# Shaping an antibody against a helix-turn-helix regulator

The surface covered by the binder is a helix near the target's C-terminus, the tail that follows it, and a neighbouring arginine-bearing helix and loop. The target is a helix-turn-helix transcriptional regulator from Actinoplanes, possibly a single domain of it, and the binder is an antibody Fv. Nothing here was measured in an experiment; all structures and effects on binding are computational predictions.

Target sequence: MDMGSPQSGSEQLENLGPAEFVGTAEIQKIVKVSRQRVYQLTRRNSFPEPAAVLSSGKVWVTAEVIAWIQVHRPADLP

Starting design: VH: DVQLQESGPGLVKPSQSLSLTCSVTGYSGSSNDPLSWIRQFPGNKLEWMGYIVGYTVRGFNPSLKSRFSITRDTSKNQFFLKLNSVTTEDTATYYCTRLEKQSGVREFWGQGTSVTVSS VL: DIQLTQTTSSLSASLGDRVTISCRASQDVDKAFNWYQQKPDGTVKLLIYYASKLVSGVPSRFTASGSGRDYSLAISNLEQEDIATYFCQQYYGNPFTFGGGTKLEIK

Predicted complex (target, then binder):
């Protein structure tokens, strides 16, 4: 029995959260503001360029988003 | 009590590289606190140069693009500026900064170091 | 680049006065806006972040407001230690940019 192998096909899905990449929904959870506010923030020319553009939306590198928040910390972000 | 101190040569010749060190002393904050370089030209104009967060995430002023780099050595609480191919237009006072968010937002600045680029 | 204009380059006032320093951005910067104090000896301090938030340790006689393109810093009950040059800064766009400064003198 391979106890060290999480055989479920959900391994790649579970890596979509805050681990390495984030979409707008994940950013909203990080910054705890409205969806419209996330839209405004992600469109600033200082905001990181997306790592990819999927049919479901833009995807960013988590570390870049976190660093951006640290540098551009508006009062309405944590 | 956090203090920042810039150090490096005060005179650099055109076409050479400028290297500056920022030493951080006092109470040690998080390694994820943003570290930045800002310069002030003769006539008092301030220009943001760039930042580093952690070890690998950097942002920079597009006007400095390939000439500017910022690195750090956490074992010595230091971070560094390198500016290649300097001209007289790079003559300025250079400041290093640290943005802290523990118990509220604070930003610490060094005293600044004067650099003249002249032949 | 986003230009910040501090129309008043120099301002004279008396001890105890209230003064207001204005800064206008070339576009809406969504309160991504700081105020800095630079003393004559070159020492720089952040006073205000996010348009109106007071930095810890800064005296409460400093206040600030603004939105969109228009921002201001007010200093009440002026003291001798307030002699300085005051700079606005935006961090909405890349690069961050500063205003040209307003020098405050006490007459």

Numbering runs sequentially along each chain rather than following an antibody scheme. Binder residues are marked HC (heavy chain) or LC (light chain), and unmarked residues belong to the target. Each step was made on, and compared with, the working design, meaning the best one so far.

## The helix around V71 and the arginines beside it

Step 1 was HC Y51I, in CDR-H2, where the tyrosine lay against V71 on the target's late helix. Predicted affinity was lower, and the variant could not be placed reliably on the target. Isoleucine is hydrophobic but shorter and branched, so it may have failed to reproduce the ring's fit against the valine.

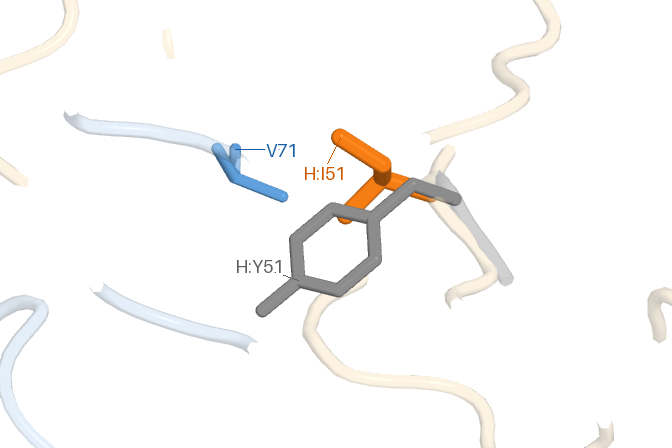
HC Y51I overlaid on the earlier pose near V71, with the old side chain gray, the new one orange and target residues blue. These views use one predicted model apiece and draw its polar contacts as dashes; the text follows the consensus of the predictions, so the two can differ.

In step 2, LC F96T replaced a CDR-L3 ring that rested on V71 and H72. This lowered predicted affinity and left the binding geometry uncertain. A small, partly polar threonine probably covered too little of this patch.

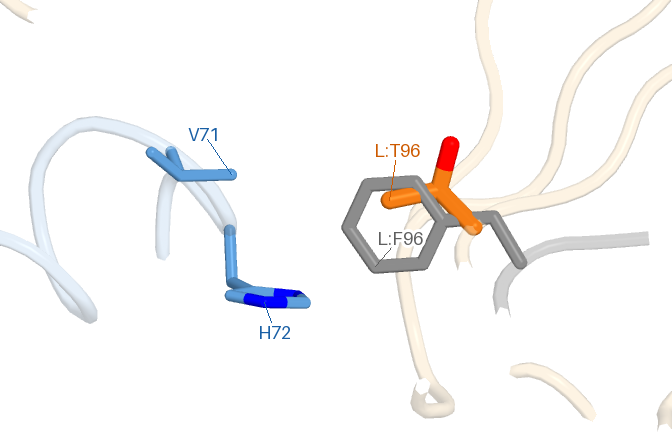
LC F96T beside V71 and H72.

Step 3, LC D30T, changed a CDR-L1 aspartate that formed salt bridges with R37 and R44. The variant had lower predicted affinity and no dependable pose. Threonine can hydrogen-bond but carries no charge, so the likely cost was the lost attraction to the arginines.

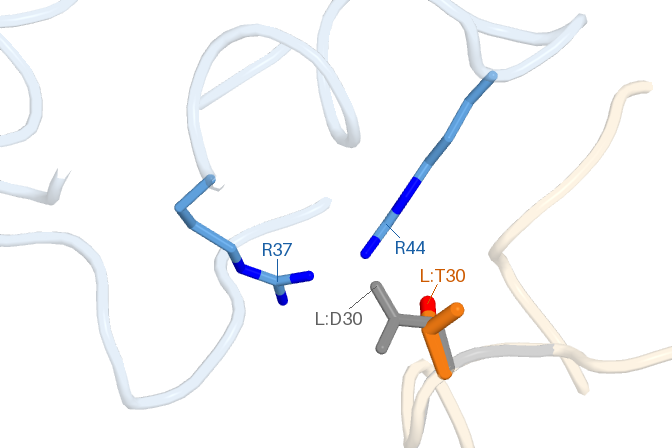
LC D30T overlaid on the earlier pose near R37 and R44.

Step 4 returned to the tyrosine against V71 with HC Y51R. Again predicted affinity was lower, with no trustworthy placement. Arginine has the reach, but a flexible, charged side chain is plausibly a poor substitute for a ring beside a valine.

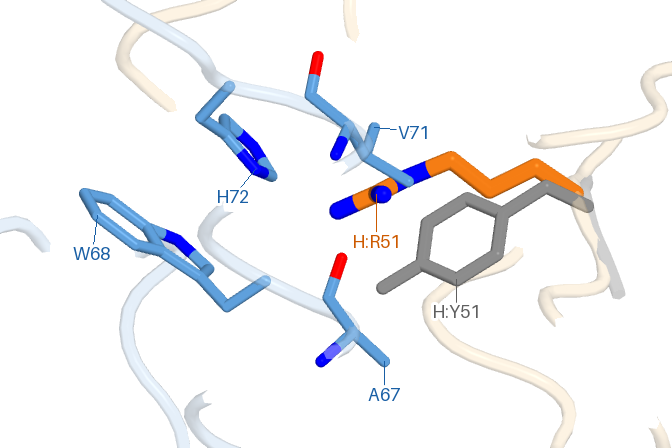
HC Y51R overlaid on the earlier pose, with A67, W68, V71 and H72.

## Around the edges of the site

Step 5 combined LC Y50F/Y92Q. LC Y50 had hydrogen-bonded to R37 and contacted P74 and A75, while LC Y92 had leaned on R44 and made a backbone hydrogen bond to S46. Predicted affinity came out lower, and the pose was unresolved. Losing the first tyrosine's hydroxyl or the second's ring could explain this, but the two effects cannot be separated.

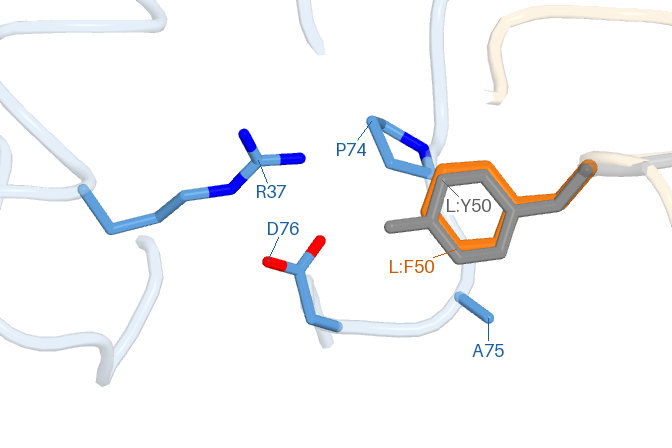
LC Y50F overlaid on the earlier pose, with R37, P74, A75 and D76.

In step 6, HC P34L/V57L altered a proline that sat against Q70 and V71 and a valine that sat against A63 and A67. The pair gave lower predicted affinity and no convincing complex. Leucine may have been too bulky against the helix, or CDR-H1 may have needed proline's rigidity.

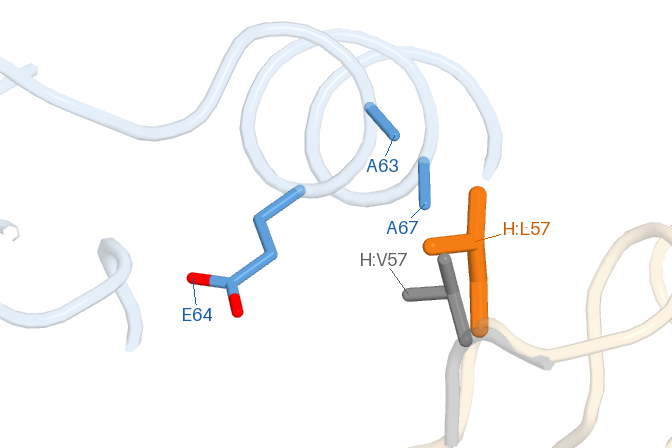
HC V57L overlaid on the earlier pose, with A63, E64 and A67.

Step 7 was LC A32W/F96Q. The alanine had only grazed R44, and the phenylalanine had covered V71 and H72. Predicted affinity dropped, and the binder's position was uncertain. Tryptophan might have crowded the space near R44, while glutamine put a polar amide on a largely nonpolar contact; either could have been responsible.

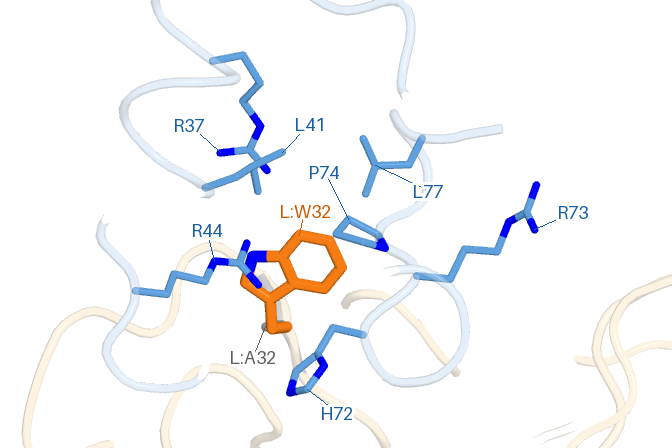
LC A32W overlaid on the earlier pose, with R37, L41, R44, H72, R73, P74 and L77.

Step 8, LC G93F, put a ring where a CDR-L3 glycine had brushed N45 and S46. Lower predicted affinity followed, again without a reliable pose. There may have been little room against this loop, or CDR-L3 may have relied on a backbone shape that glycine adopts easily.

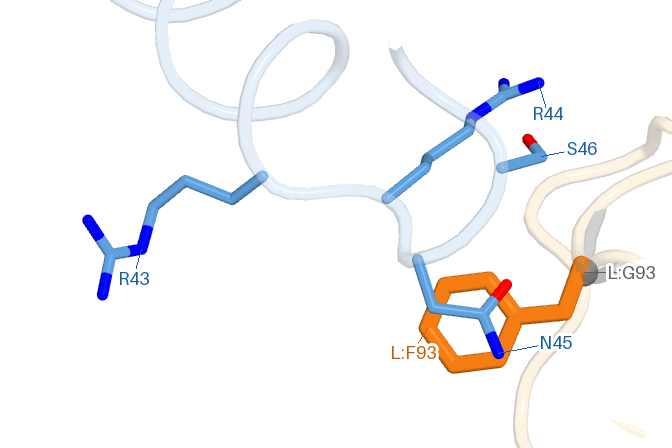
LC G93F overlaid on the earlier pose, with R43, R44, N45 and S46.

## The light chain at V71, H72 and R44

Step 9, LC F96M, exchanged the ring on V71 and H72 for methionine. Predicted affinity was higher, and the edit entered the working design. Methionine touched the same residues, so the contacts alone do not explain the gain. It is larger than threonine, less polar than glutamine and more flexible than phenylalanine, which may have let it fit the patch more closely.

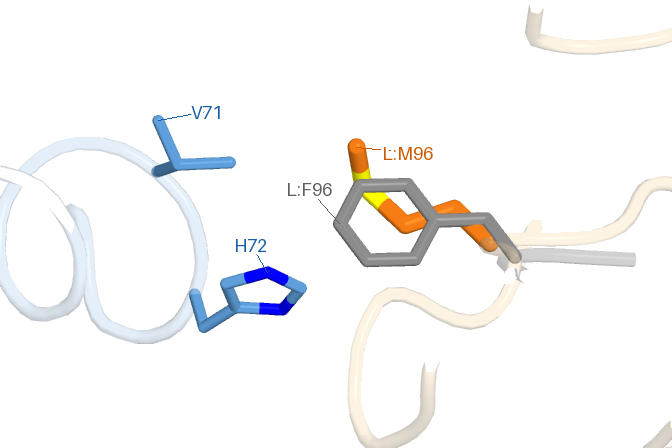
LC F96M beside V71 and H72.

In step 10, LC A32D replaced the alanine at the fringe of R44. This raised predicted affinity and was carried forward. The aspartate formed salt bridges with R44 and R73 and also lay against R73. A short acidic side chain apparently suited this positively charged spot, where alanine had offered no charge and tryptophan would have added mostly bulk.

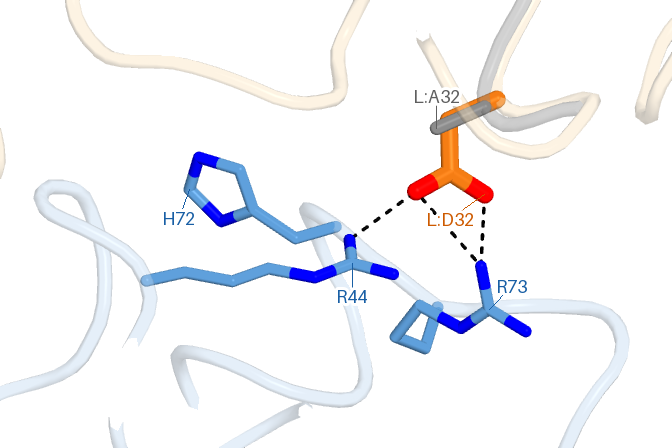
LC A32D with R44, H72 and R73.

Step 11 was LC G93A/M96F. By then the glycine was lightly touching N45, S46 and H72, and the methionine lay on V71 and H72. The variant's predicted affinity was lower, so both edits were dropped. Alanine kept only a faint contact with S46, while phenylalanine still met V71 and H72. Undoing step 9 may account for the loss, though a preference for glycine would also agree with step 8.

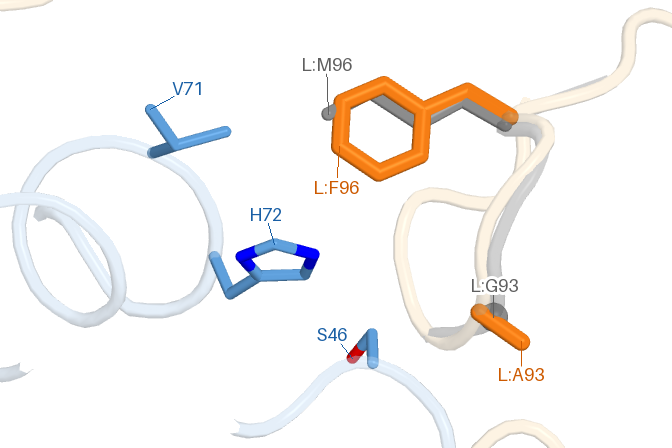
LC M96F and LC G93A with S46, V71 and H72, the old binder overlaid on the new pose.

## The helix end and the tail

Step 12, HC N32Q/Y51W, changed an asparagine in marginal contact with Q70 and the tyrosine on V71. Predicted affinity was far lower, and no credible pose emerged. Tryptophan kept an aromatic face but may have been too large. With the isoleucine and arginine results, this suggests a need for tyrosine's particular shape, although the glutamine could have contributed here.

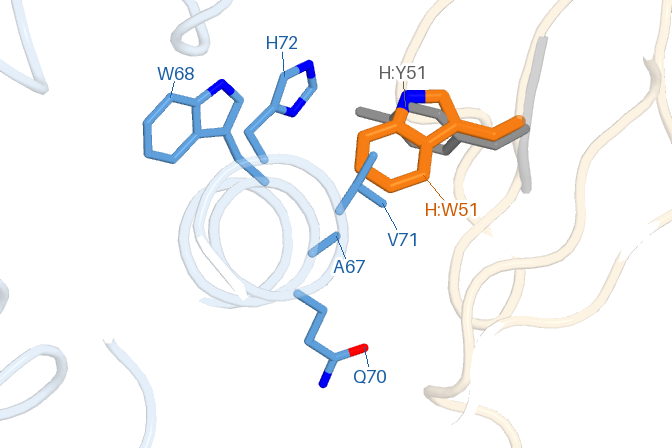
HC Y51W overlaid on the earlier pose, with A67, W68, Q70, V71 and H72.

Step 13 paired HC T56N with LC Y91S. The threonine had no consistent target contact, and the tyrosine lay against H72 and P74. Predicted affinity was far higher, and both edits joined the working design. HC N56 made no consistent contact either. LC S91 stayed against H72 and hydrogen-bonded to it through its own backbone, while its side chain hydrogen-bonded to the H72 backbone. Contacts with P74 were lost both at this position and at HC K101. The small hydroxyl side chain may have allowed a closer, better-bonded approach to the helix end, but neither edit was tested alone.

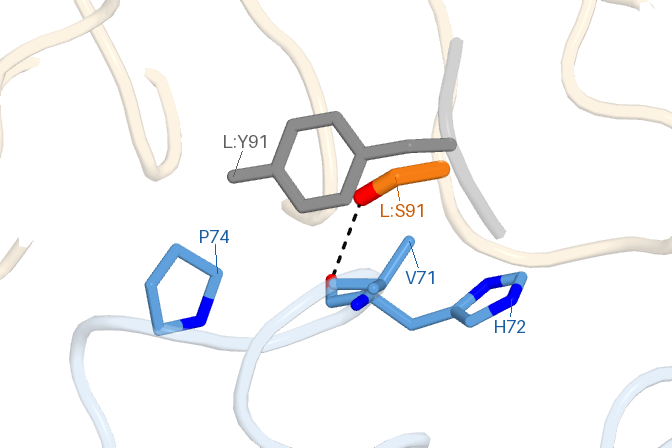
LC Y91S with V71, H72 and P74.

In step 14, LC S91Q lengthened the side chain that was hydrogen-bonded to the H72 backbone. The result was a far lower predicted affinity, and serine stayed. Glutamine kept the contact with H72 and the bond from its own backbone, but its side chain bonded to the V71 backbone instead. Hydrogen bonding alone thus seemed insufficient: the position probably favored a short side chain that delivered its donor to the right spot.

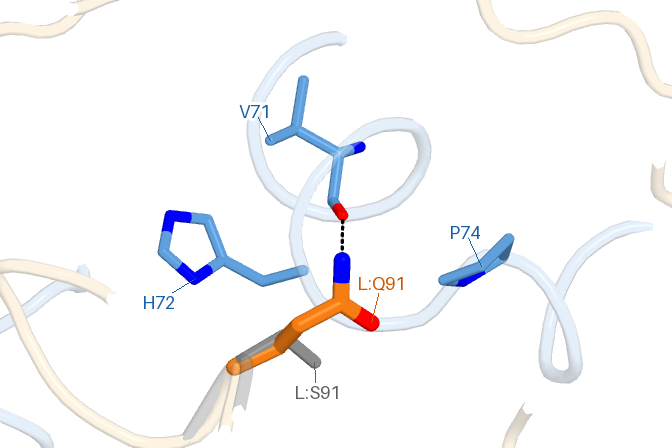
LC S91Q with V71, H72 and P74.

Step 15, LC Y49F, removed the hydroxyl from a framework tyrosine resting on A75. Predicted affinity was essentially unchanged, and the edit was not kept. Phenylalanine still rested on A75, and HC K101 gained a contact with L77. The ring, rather than the hydroxyl, seemed to supply this contact.

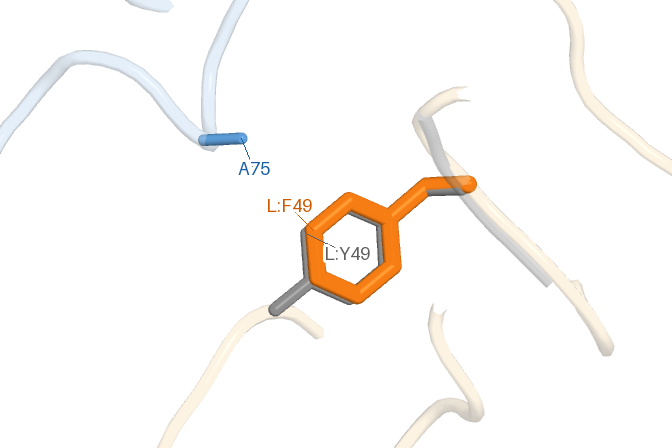
LC Y49F beside A75.

## What the target asks of a binder

The best design overall came from step 13 and carried HC T56N and LC A32D/Y91S/F96M. Its predicted affinity was far higher than that of the start, and its interface was modelled with confidence.

Final design: VH: DVQLQESGPGLVKPSQSLSLTCSVTGYSGSSNDPLSWIRQFPGNKLEWMGYIVGYNVRGFNPSLKSRFSITRDTSKNQFFLKLNSVTTEDTATYYCTRLEKQSGVREFWGQGTSVTVSS VL: DIQLTQTTSSLSASLGDRVTISCRASQDVDKDFNWYQQKPDGTVKLLIYYASKLVSGVPSRFTASGSGRDYSLAISNLEQEDIATYFCQQSYGNPMTFGGGTKLEIK

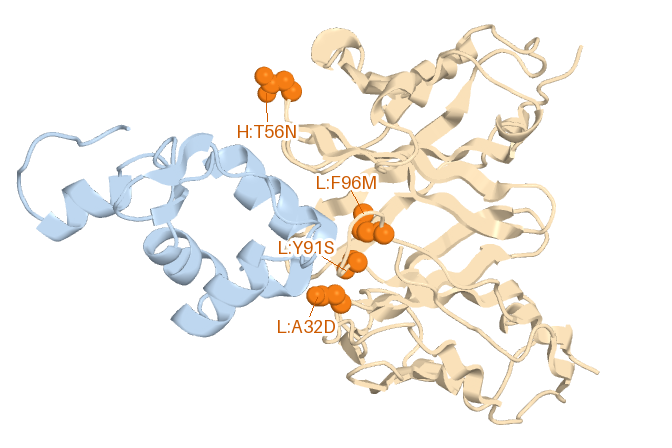
The whole final complex, with the target pale blue, the binder pale orange and side chains that differ from the start as orange spheres.

The predictions favored a closely fitted cover over V71 and H72, with tyrosine at HC 51, a flexible hydrophobic methionine at LC 96, and a small serine at LC 91 bonding to the H72 backbone. They also favored aspartates at LC 30 and LC 32 to meet R37, R44 and R73.

Around this core, HC P34, HC V53 and HC V57 lined the helix, HC K101 bonded to the tail's backbone, and LC Y92 and LC N94 held the loop from R44 to S46. These were changed only in pairs or not at all, so their individual importance is less certain. Either tyrosine or phenylalanine served at LC 49.

The predictions argued against removing the charge at LC 30, putting a small polar residue at LC 96, lengthening LC S91, adding bulk at LC G93, or replacing HC Y51 with the alternatives tried.